# Computed point and combination variants of a minibinder against a *Streptomyces* condensation domain-containing protein

The target is a condensation domain-containing protein from unclassified *Streptomyces*; the binder is a 63-residue minibinder.

Target sequence: MVWQVDVDEDLDVDAFRDAWSQVMRRHPILRTSFWGTESNDGYQLVWDDARVPLEVEDWRSRTPEAQQERLQEYLQQDRSKGFDPQDMPQWRLLLVRTADDRHQIVWSAHHAVLDGWSLSLILNDVV

Starting binder sequence: RLRIFIKADRISREAAEIFSDVFALLFRGDAERIRRAFEEAFEELERNEEEGPGEFLFIDVDL

In silico complex, binder last:
């Protein structure tokens, strides 16, 4: 599942990464891996820490048409990659500078992260 | 002026809260205004999407 976010602001990459690191501490679902989802014995593991899975690109030298082509190429590669249950975290970020004062963010996540927020309450009780 | 446009197949409250937190941290001097703008935009999205999930969220904050 994918969120596409367009921001009309120049974002600092280090600040962006740091913000996501802090948000991961606040939201345990962002530090959760999902195991055994194919059986009745599936479970969730909440990790104390994880790296922010951030990829950074600069597309300012590309035309709008070339930027769109690159975006579609990324989305196809991202869809094909999927999420390995043993990898942590189960989401990815792309931060792209599209103009001097604009960025685009692509957030891709395992469906359990995006649709399973009610389960986070149960996980907080277990941890 | 900070303008944020979000597109997804479905925008959940939890995902909107994650992005609200991210942008509040990025613009600390305006964190309260940013969080309020996200809350207001999401509430409007819920009011207008009786037939199905909302796909768009627009945030416009005067920095």

Structures and binding outcomes alike were estimated computationally, from predicted interfaces, and none has been measured.

## Round 1: R1P/F5R/E14R/F19M

R1P/F5R/E14R/F19M vs. the incumbent, here the starting design: predicted about equivalent. The incumbent was kept.

Binder F5, on the first strand, paired backbone to backbone with target D6. R5 kept that pairing but brought its positive charge near target R102. On the first helix, E14 had no lasting contact, whereas R14 lay against target I29 and L114 and its side chain hydrogen-bonded to the backbone of V113. F19 had covered target W3, V5, W20 and W107; M19 held all but V5. At the terminus, R1 and P1 both made only slight contact. The new contacts of R14 may have been offset by the like charges at position 5 and the smaller contact at position 19, but the four mutations were not separated.

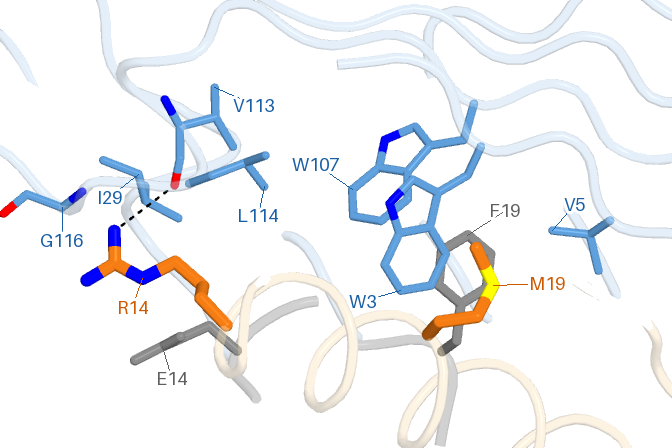
Close-up of F19M and E14R with target residues W3, V5, I29, W107, V113, L114 and G116; the old side chains are gray, the new ones orange and the target's residues blue. These views use one predicted model apiece and draw its polar contacts as dashes; the discussion ignores those that don't recur across predictions.

## Round 2: D21Q

Given D21Q, the variant was expected to roughly equal the incumbent in binding the target, so the aspartate stayed.

Binder D21 sits on the first helix, where its side chain hydrogen-bonded to target H27. Q21 kept that hydrogen bond and also rested against the histidine. Glutamine is polar like aspartate but uncharged, so the result suggests that the negative charge was not essential for this contact.

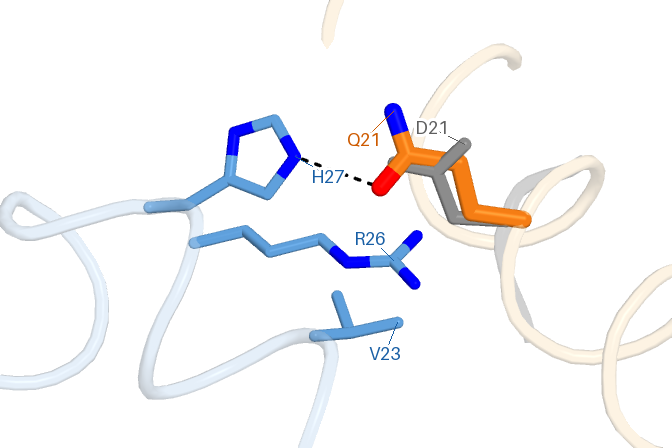
Close-up of D21Q with target residues V23, R26 and H27.

## Round 3: R1K/R3K/E14D/L25Y

The R1K/R3K/E14D/L25Y variant's grip on the target was predicted to be about as tight as before. None of the four was carried forward.

On the first strand, binder R3 paired with the backbone of target D8 and lay alongside it, and K3 did the same. K1 touched D8 only lightly, much as R1 had, and neither E14 nor D14 found a stable partner. The visible change was on the helix: L25 covered target A19 and Q22, while Y25 kept both and added contact and a hydrogen bond with D18. Tyrosine offers both an aromatic ring and a polar hydroxyl, which probably explains the broader contact, though it brought no predicted gain in this combination.

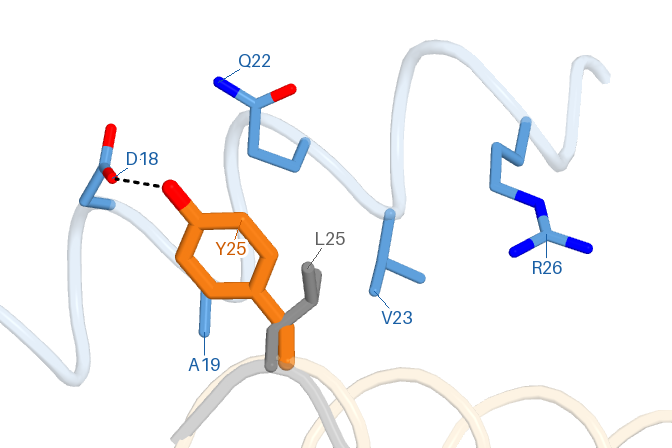
Close-up of L25Y with target residues D18, A19, Q22, V23 and R26.

## Round 4: I4V

I4V vs. the incumbent: predicted about equivalent, and I4 was retained.

Binder I4, on the first strand, lay against target V7. V4 made only light contact with V5, D6 and V7, probably because valine is one carbon smaller. Elsewhere, binder A15 came to rest against target W107. The predicted interface evidently tolerated the small loss of greasy surface at this position.

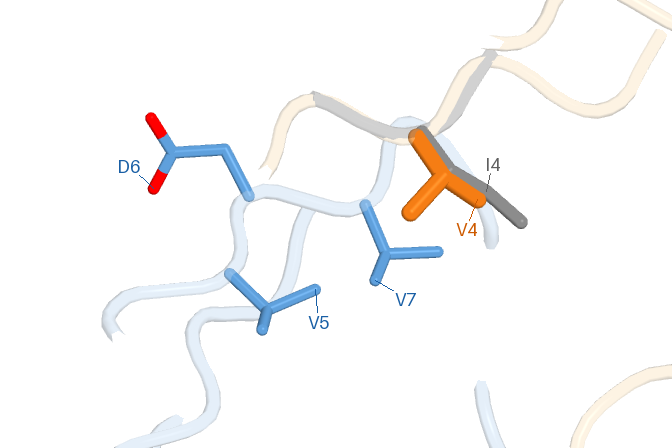
Close-up of I4V with target residues V5, D6 and V7.

## Round 5: E14Q

Given E14Q, the variant was expected to come out about level with the incumbent in binding the target. The glutamate stayed in place.

E14 lies near the start of the first helix and had no lasting contact with the target. Q14 settled against target L114. Losing the charge may have made it easier for the side chain to lie beside a greasy leucine, but this one modest contact did not shift the prediction.

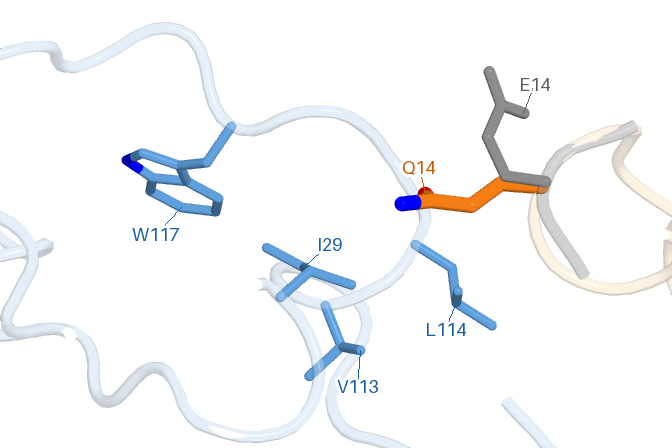
Close-up of E14Q with target residues I29, V113, L114 and W117.

## Round 6: D9Y

The D9Y variant's hold on the target was predicted to be neither noticeably tighter nor looser than before, and D9 was kept.

This binder residue is in the loop between the first strand and the first helix. D9 only grazed target V2; Y9 grazed both M1 and V2. The larger aromatic side chain found no substantial new surface, which fits the flat result.

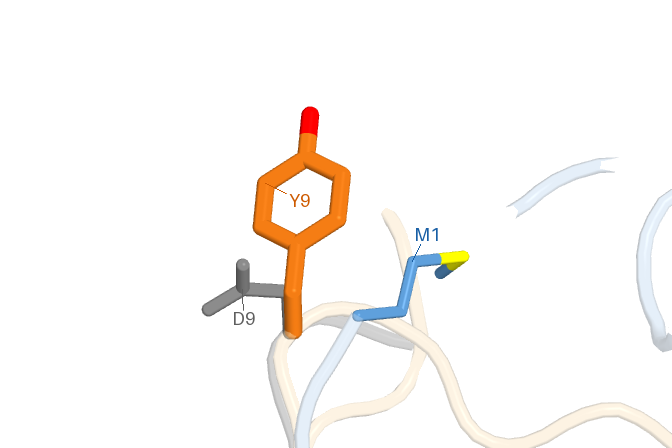
Close-up of D9Y with target residue M1.

## Round 7: I11V

I11V vs. the incumbent: about equivalent, by prediction. I11 was not replaced.

In the same loop, I11 had only light contact with target W3, while V11 lay firmly against it. Nearby, the side chain of binder D9 gained a hydrogen bond to the backbone of target V2, and the backbone of binder R10 gained one to W3. Both versions place a greasy side chain beside the tryptophan, which may be why they were predicted to perform alike; the contacts do not explain why the extra hydrogen bonds brought no gain.

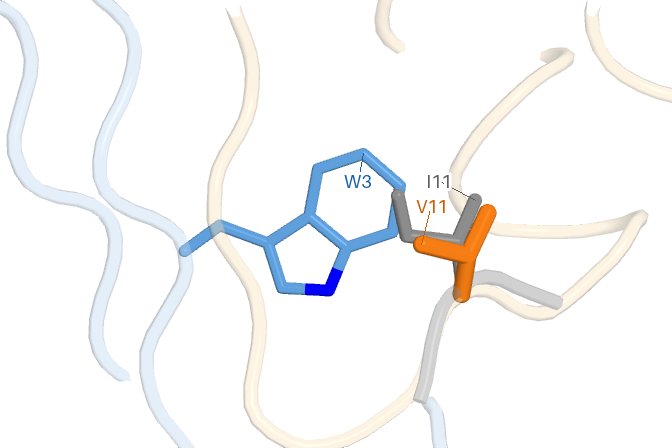
Close-up of I11V with target residue W3.

## Round 8: A15G

Given A15G, the variant was expected to surpass the incumbent in binding the target. It became the new incumbent, so G15 was carried into every later round.

A15 is on the first helix, where its methyl group lay against target W3. Glycine has no side chain, and G15 was left with only slight contact to W3 and L114. In return, binder I18, one helical turn further on, gained contact with target W107 while keeping its place against W20, H27 and L30. A likely reading is that removing the methyl group relieved crowding and let the larger neighbor settle more fully.

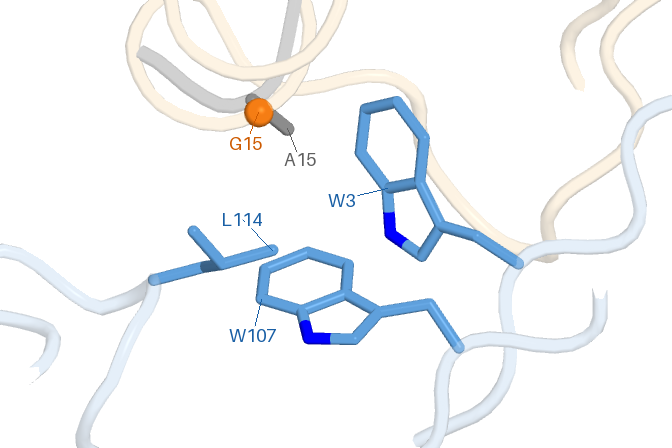
Close-up of A15G with target residues W3, W107 and L114.

## Round 9: I6L/S12M/G15L/D21Q

The I6L/S12M/G15L/D21Q variant's grip on the target was predicted to be looser than before. The incumbent stood.

L6 kept the contacts of I6 with target W3 and V5. M12 lay against W3, which S12 had scarcely reached, and L15 pressed on both W3 and W107. Meanwhile, binder I18 lost W107, picking up V23 instead, and F23 lost V5. At position 21, the aspartate had by now formed a salt bridge with target R26 as well as its hydrogen bond to H27; Q21 kept only the histidine. Bulk restored at position 15 may have displaced I18 from W107, but the lost salt bridge is another candidate, and the round does not separate them.

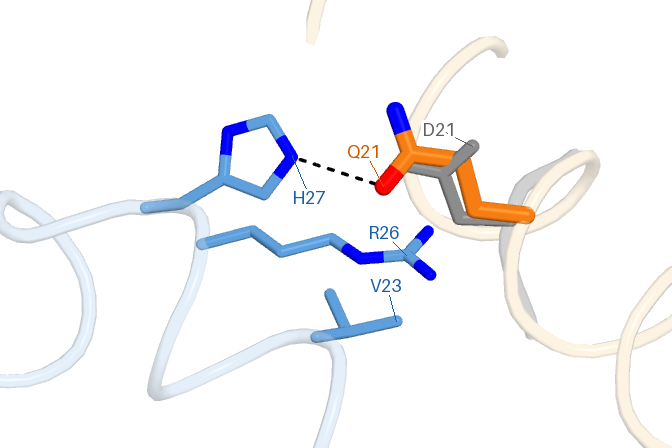
Close-up of D21Q with target residues V23, R26 and H27.

## Round 10: R35K

R35K vs. the incumbent: predicted about equivalent, leaving R35 in place.

Binder R35, on the second helix, sat near target R26, so two positive charges faced each other. Lysine is also positive, and K35 stayed close to the same arginine. The unfavorable charge pairing was therefore unchanged, consistent with the flat prediction.

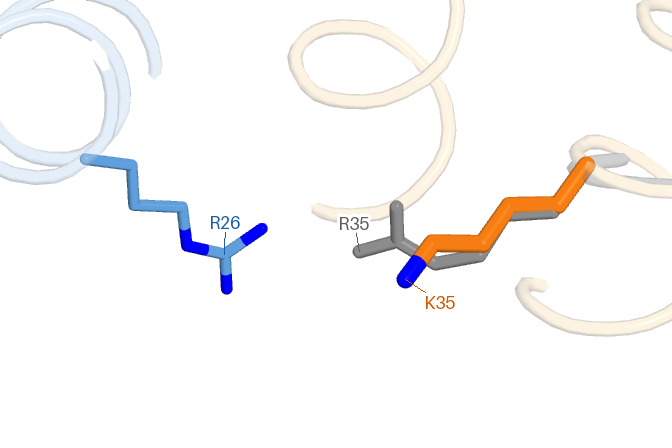
Close-up of R35K with target residue R26.

## Round 11: L2M/R3Q/A16S/F19R

Given L2M/R3Q/A16S/F19R, the variant was expected to fall far short of the incumbent in binding the target. All four were dropped.

No reliable bound arrangement was predicted for this variant, so its new contacts cannot be read. In the incumbent, L2 and A16 made only light contacts, R3 paired with the backbone of target D8, and F19 lay among W3, V5, W20 and W107. Placing a charged arginine in that largely aromatic, greasy setting is the most plausible cause, though the combination does not prove it.

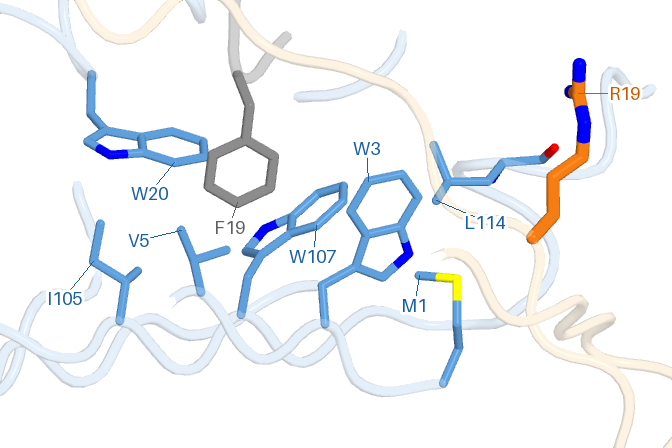
Close-up of F19R, with the variant laid onto the earlier design's pose, and target residues M1, W3, V5, W20, I105, W107 and L114.

## Round 12: F5R/S12T/A16V/R28P

The F5R/S12T/A16V/R28P variant's hold on the target was predicted to be about as tight as before, so the incumbent did not change.

R5 preserved the backbone pairing with target D6 and added side-chain contact with it. T12 and V16 touched the target as lightly as S12 and A16 had, and P28 gave up a faint contact with Q22. An arginine beside an acidic residue is reasonable chemistry, but any benefit was too small, or too well balanced by the other mutations, to appear in the prediction.

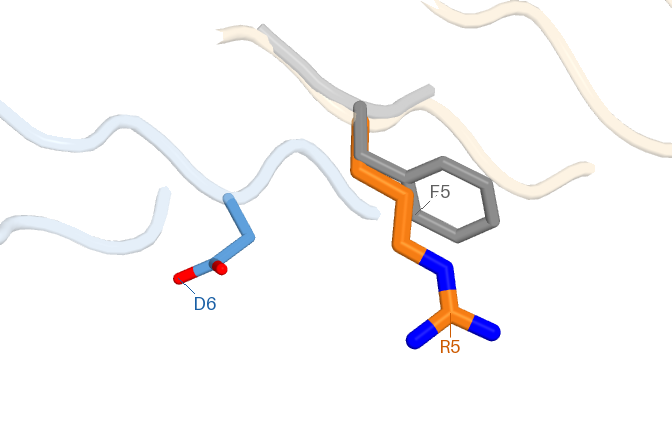
Close-up of F5R with target residue D6.

## Round 13: F5Y

F5Y vs. the incumbent: predicted about equivalent, and F5 remained.

Y5 kept the backbone pairing with target D6 and, like F5, made no other notable contact. The added hydroxyl found no partner. Since the pairing runs through the backbone, it probably depends little on which of these two rings is attached.

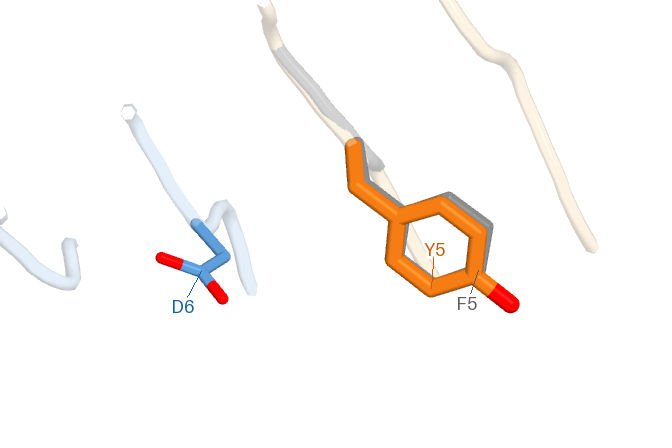
Close-up of F5Y with target residue D6.

## Round 14: A8W

Given A8W, the variant was expected to fall far short of the incumbent in binding the target, and A8 was kept.

Binder A8, at the end of the first strand, lay against target W3. W8 still did, and binder D9 even gained contacts with M1 and V2, but I11 lost its place on W3. The likely problem is size: a large ring where a methyl group had fitted may have pushed the following loop out of position. The contacts alone do not account for so large a predicted drop.

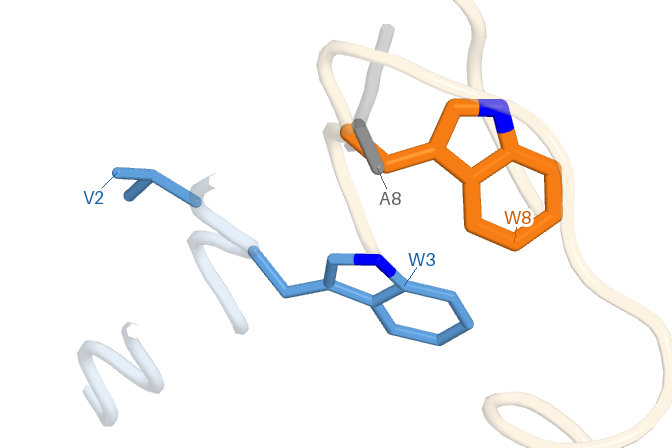
Close-up of A8W with target residues V2 and W3.

## Round 15: I4V/I11K/L26F/F27L

The I4V/I11K/L26F/F27L variant's grip on the target was predicted to be far looser than before. None of the four was kept.

V4 reduced I4's contact with target V7 to light touches on V5 and D6, as in the earlier single mutation, which had been neutral. K11 lost W3 altogether. F26 kept L26's contacts with A15, F16 and A19 and added L11, while L27 gave up E9 and held L11 only weakly. Swapping a greasy side chain for a charged one beside W3 is a plausible main cause, but F27L also cost contact, and the two were not tested apart.

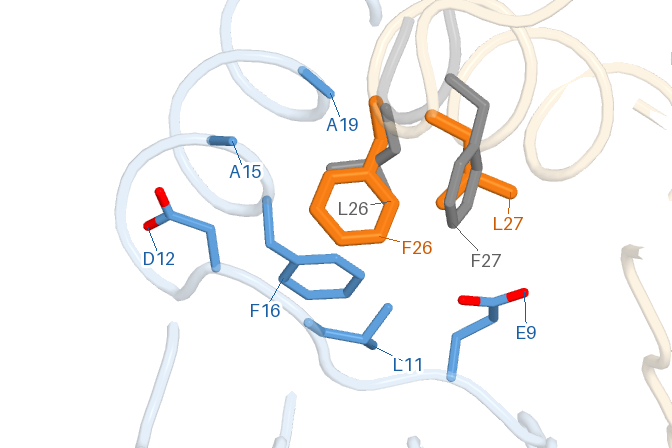
Close-up of L26F and F27L with target residues E9, L11, D12, A15, F16 and A19.

## Round 16: A16L/F23L/F27Y/R28H

A16L/F23L/F27Y/R28H vs. the incumbent: predicted weaker. The incumbent was retained.

L16 gained contact with target W3, and binder S12, E14 and F19 each picked up a new contact. Against that, F23 had rested on target V5 and V7, and L23 reached neither. Y27 only skimmed E9 and L11, where F27 had lain firmly, and H28 lost a faint touch on Q22. The smaller, non-aromatic leucine at position 23 probably could not fill the phenylalanine's place, though its share of the loss is unresolved.

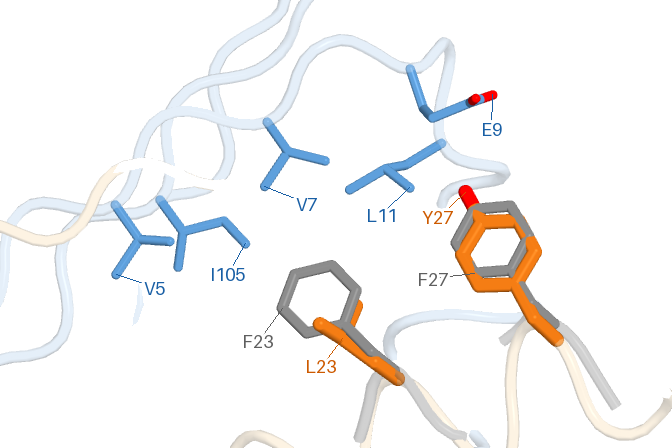
Close-up of F27Y and F23L with target residues V5, V7, E9, L11 and I105.

## Round 17: F5R/E14R/F19M/G29D

Given F5R/E14R/F19M/G29D, the variant was expected to surpass the incumbent in binding the target, and all four mutations were adopted alongside G15.

R5 kept the backbone pairing with target D6 and formed salt bridges with D6 and D8, despite lying near the like-charged R102. R14 replaced E14's faint touch on L114 with contact on I29 and side-chain hydrogen bonds to the backbone of A112 and V113. M19 held all four of F19's partners, W3, V5, W20 and W107. D29 touched nothing, as G29 had. The opposite charges at position 5 offer a reasonable explanation, but credit cannot be divided. The first three mutations had been neutral in the first round, alongside R1P and before A15G.

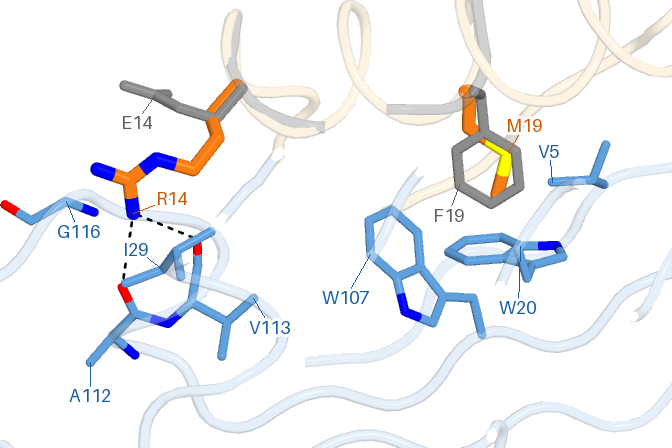
Close-up of F19M and E14R with target residues V5, W20, I29, W107, A112, V113 and G116.

## The final design

The last incumbent, carrying F5R/E14R/A15G/F19M/G29D, was the best overall and was predicted to bind far better than the starting design.

Final binder sequence: RLRIRIKADRISRRGAEIMSDVFALLFRDDAERIRRAFEEAFEELERNEEEGPGEFLFIDVDL

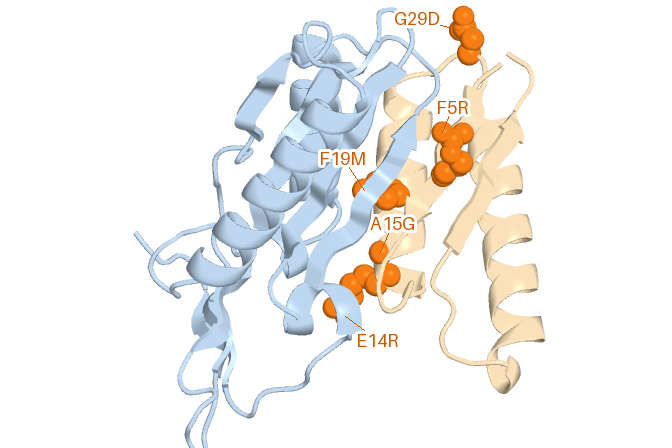
The whole final complex, with the target pale blue, the binder pale orange and the side chains that differ from the start shown as orange spheres.

## What this target wants from a binder

The predictions favor a first strand that pairs with the target's edge through its backbone, at binder positions 3, 5 and 7. Position 5 accepted phenylalanine, tyrosine or arginine; arginine suits the acidic D6 and D8, but its benefit appeared only in combination.

The first helix should present greasy side chains at positions 18, 19, 22, 23, 25 and 26 to the target's W20, V23, A19 and neighboring residues. Methionine served as well as phenylalanine at 19 within the final combination, whereas arginine there belonged to a variant that failed badly. Phenylalanine at 23 looks worth keeping, with the same caution about combined mutations.

Around target W3, small size matters at two places. Glycine at 15 was favored over alanine in a direct comparison, and tryptophan at 8 was strongly disfavored on its own. Position 11 accepted isoleucine or valine; lysine appeared only in a much weaker combination. Position 14 tolerated several polar side chains, with arginine making the most contacts, and position 21 needs a polar partner for H27, either aspartate or glutamine. The main things to avoid are bulk at 8 and, less certainly, at 15, and charge facing the target's tryptophans.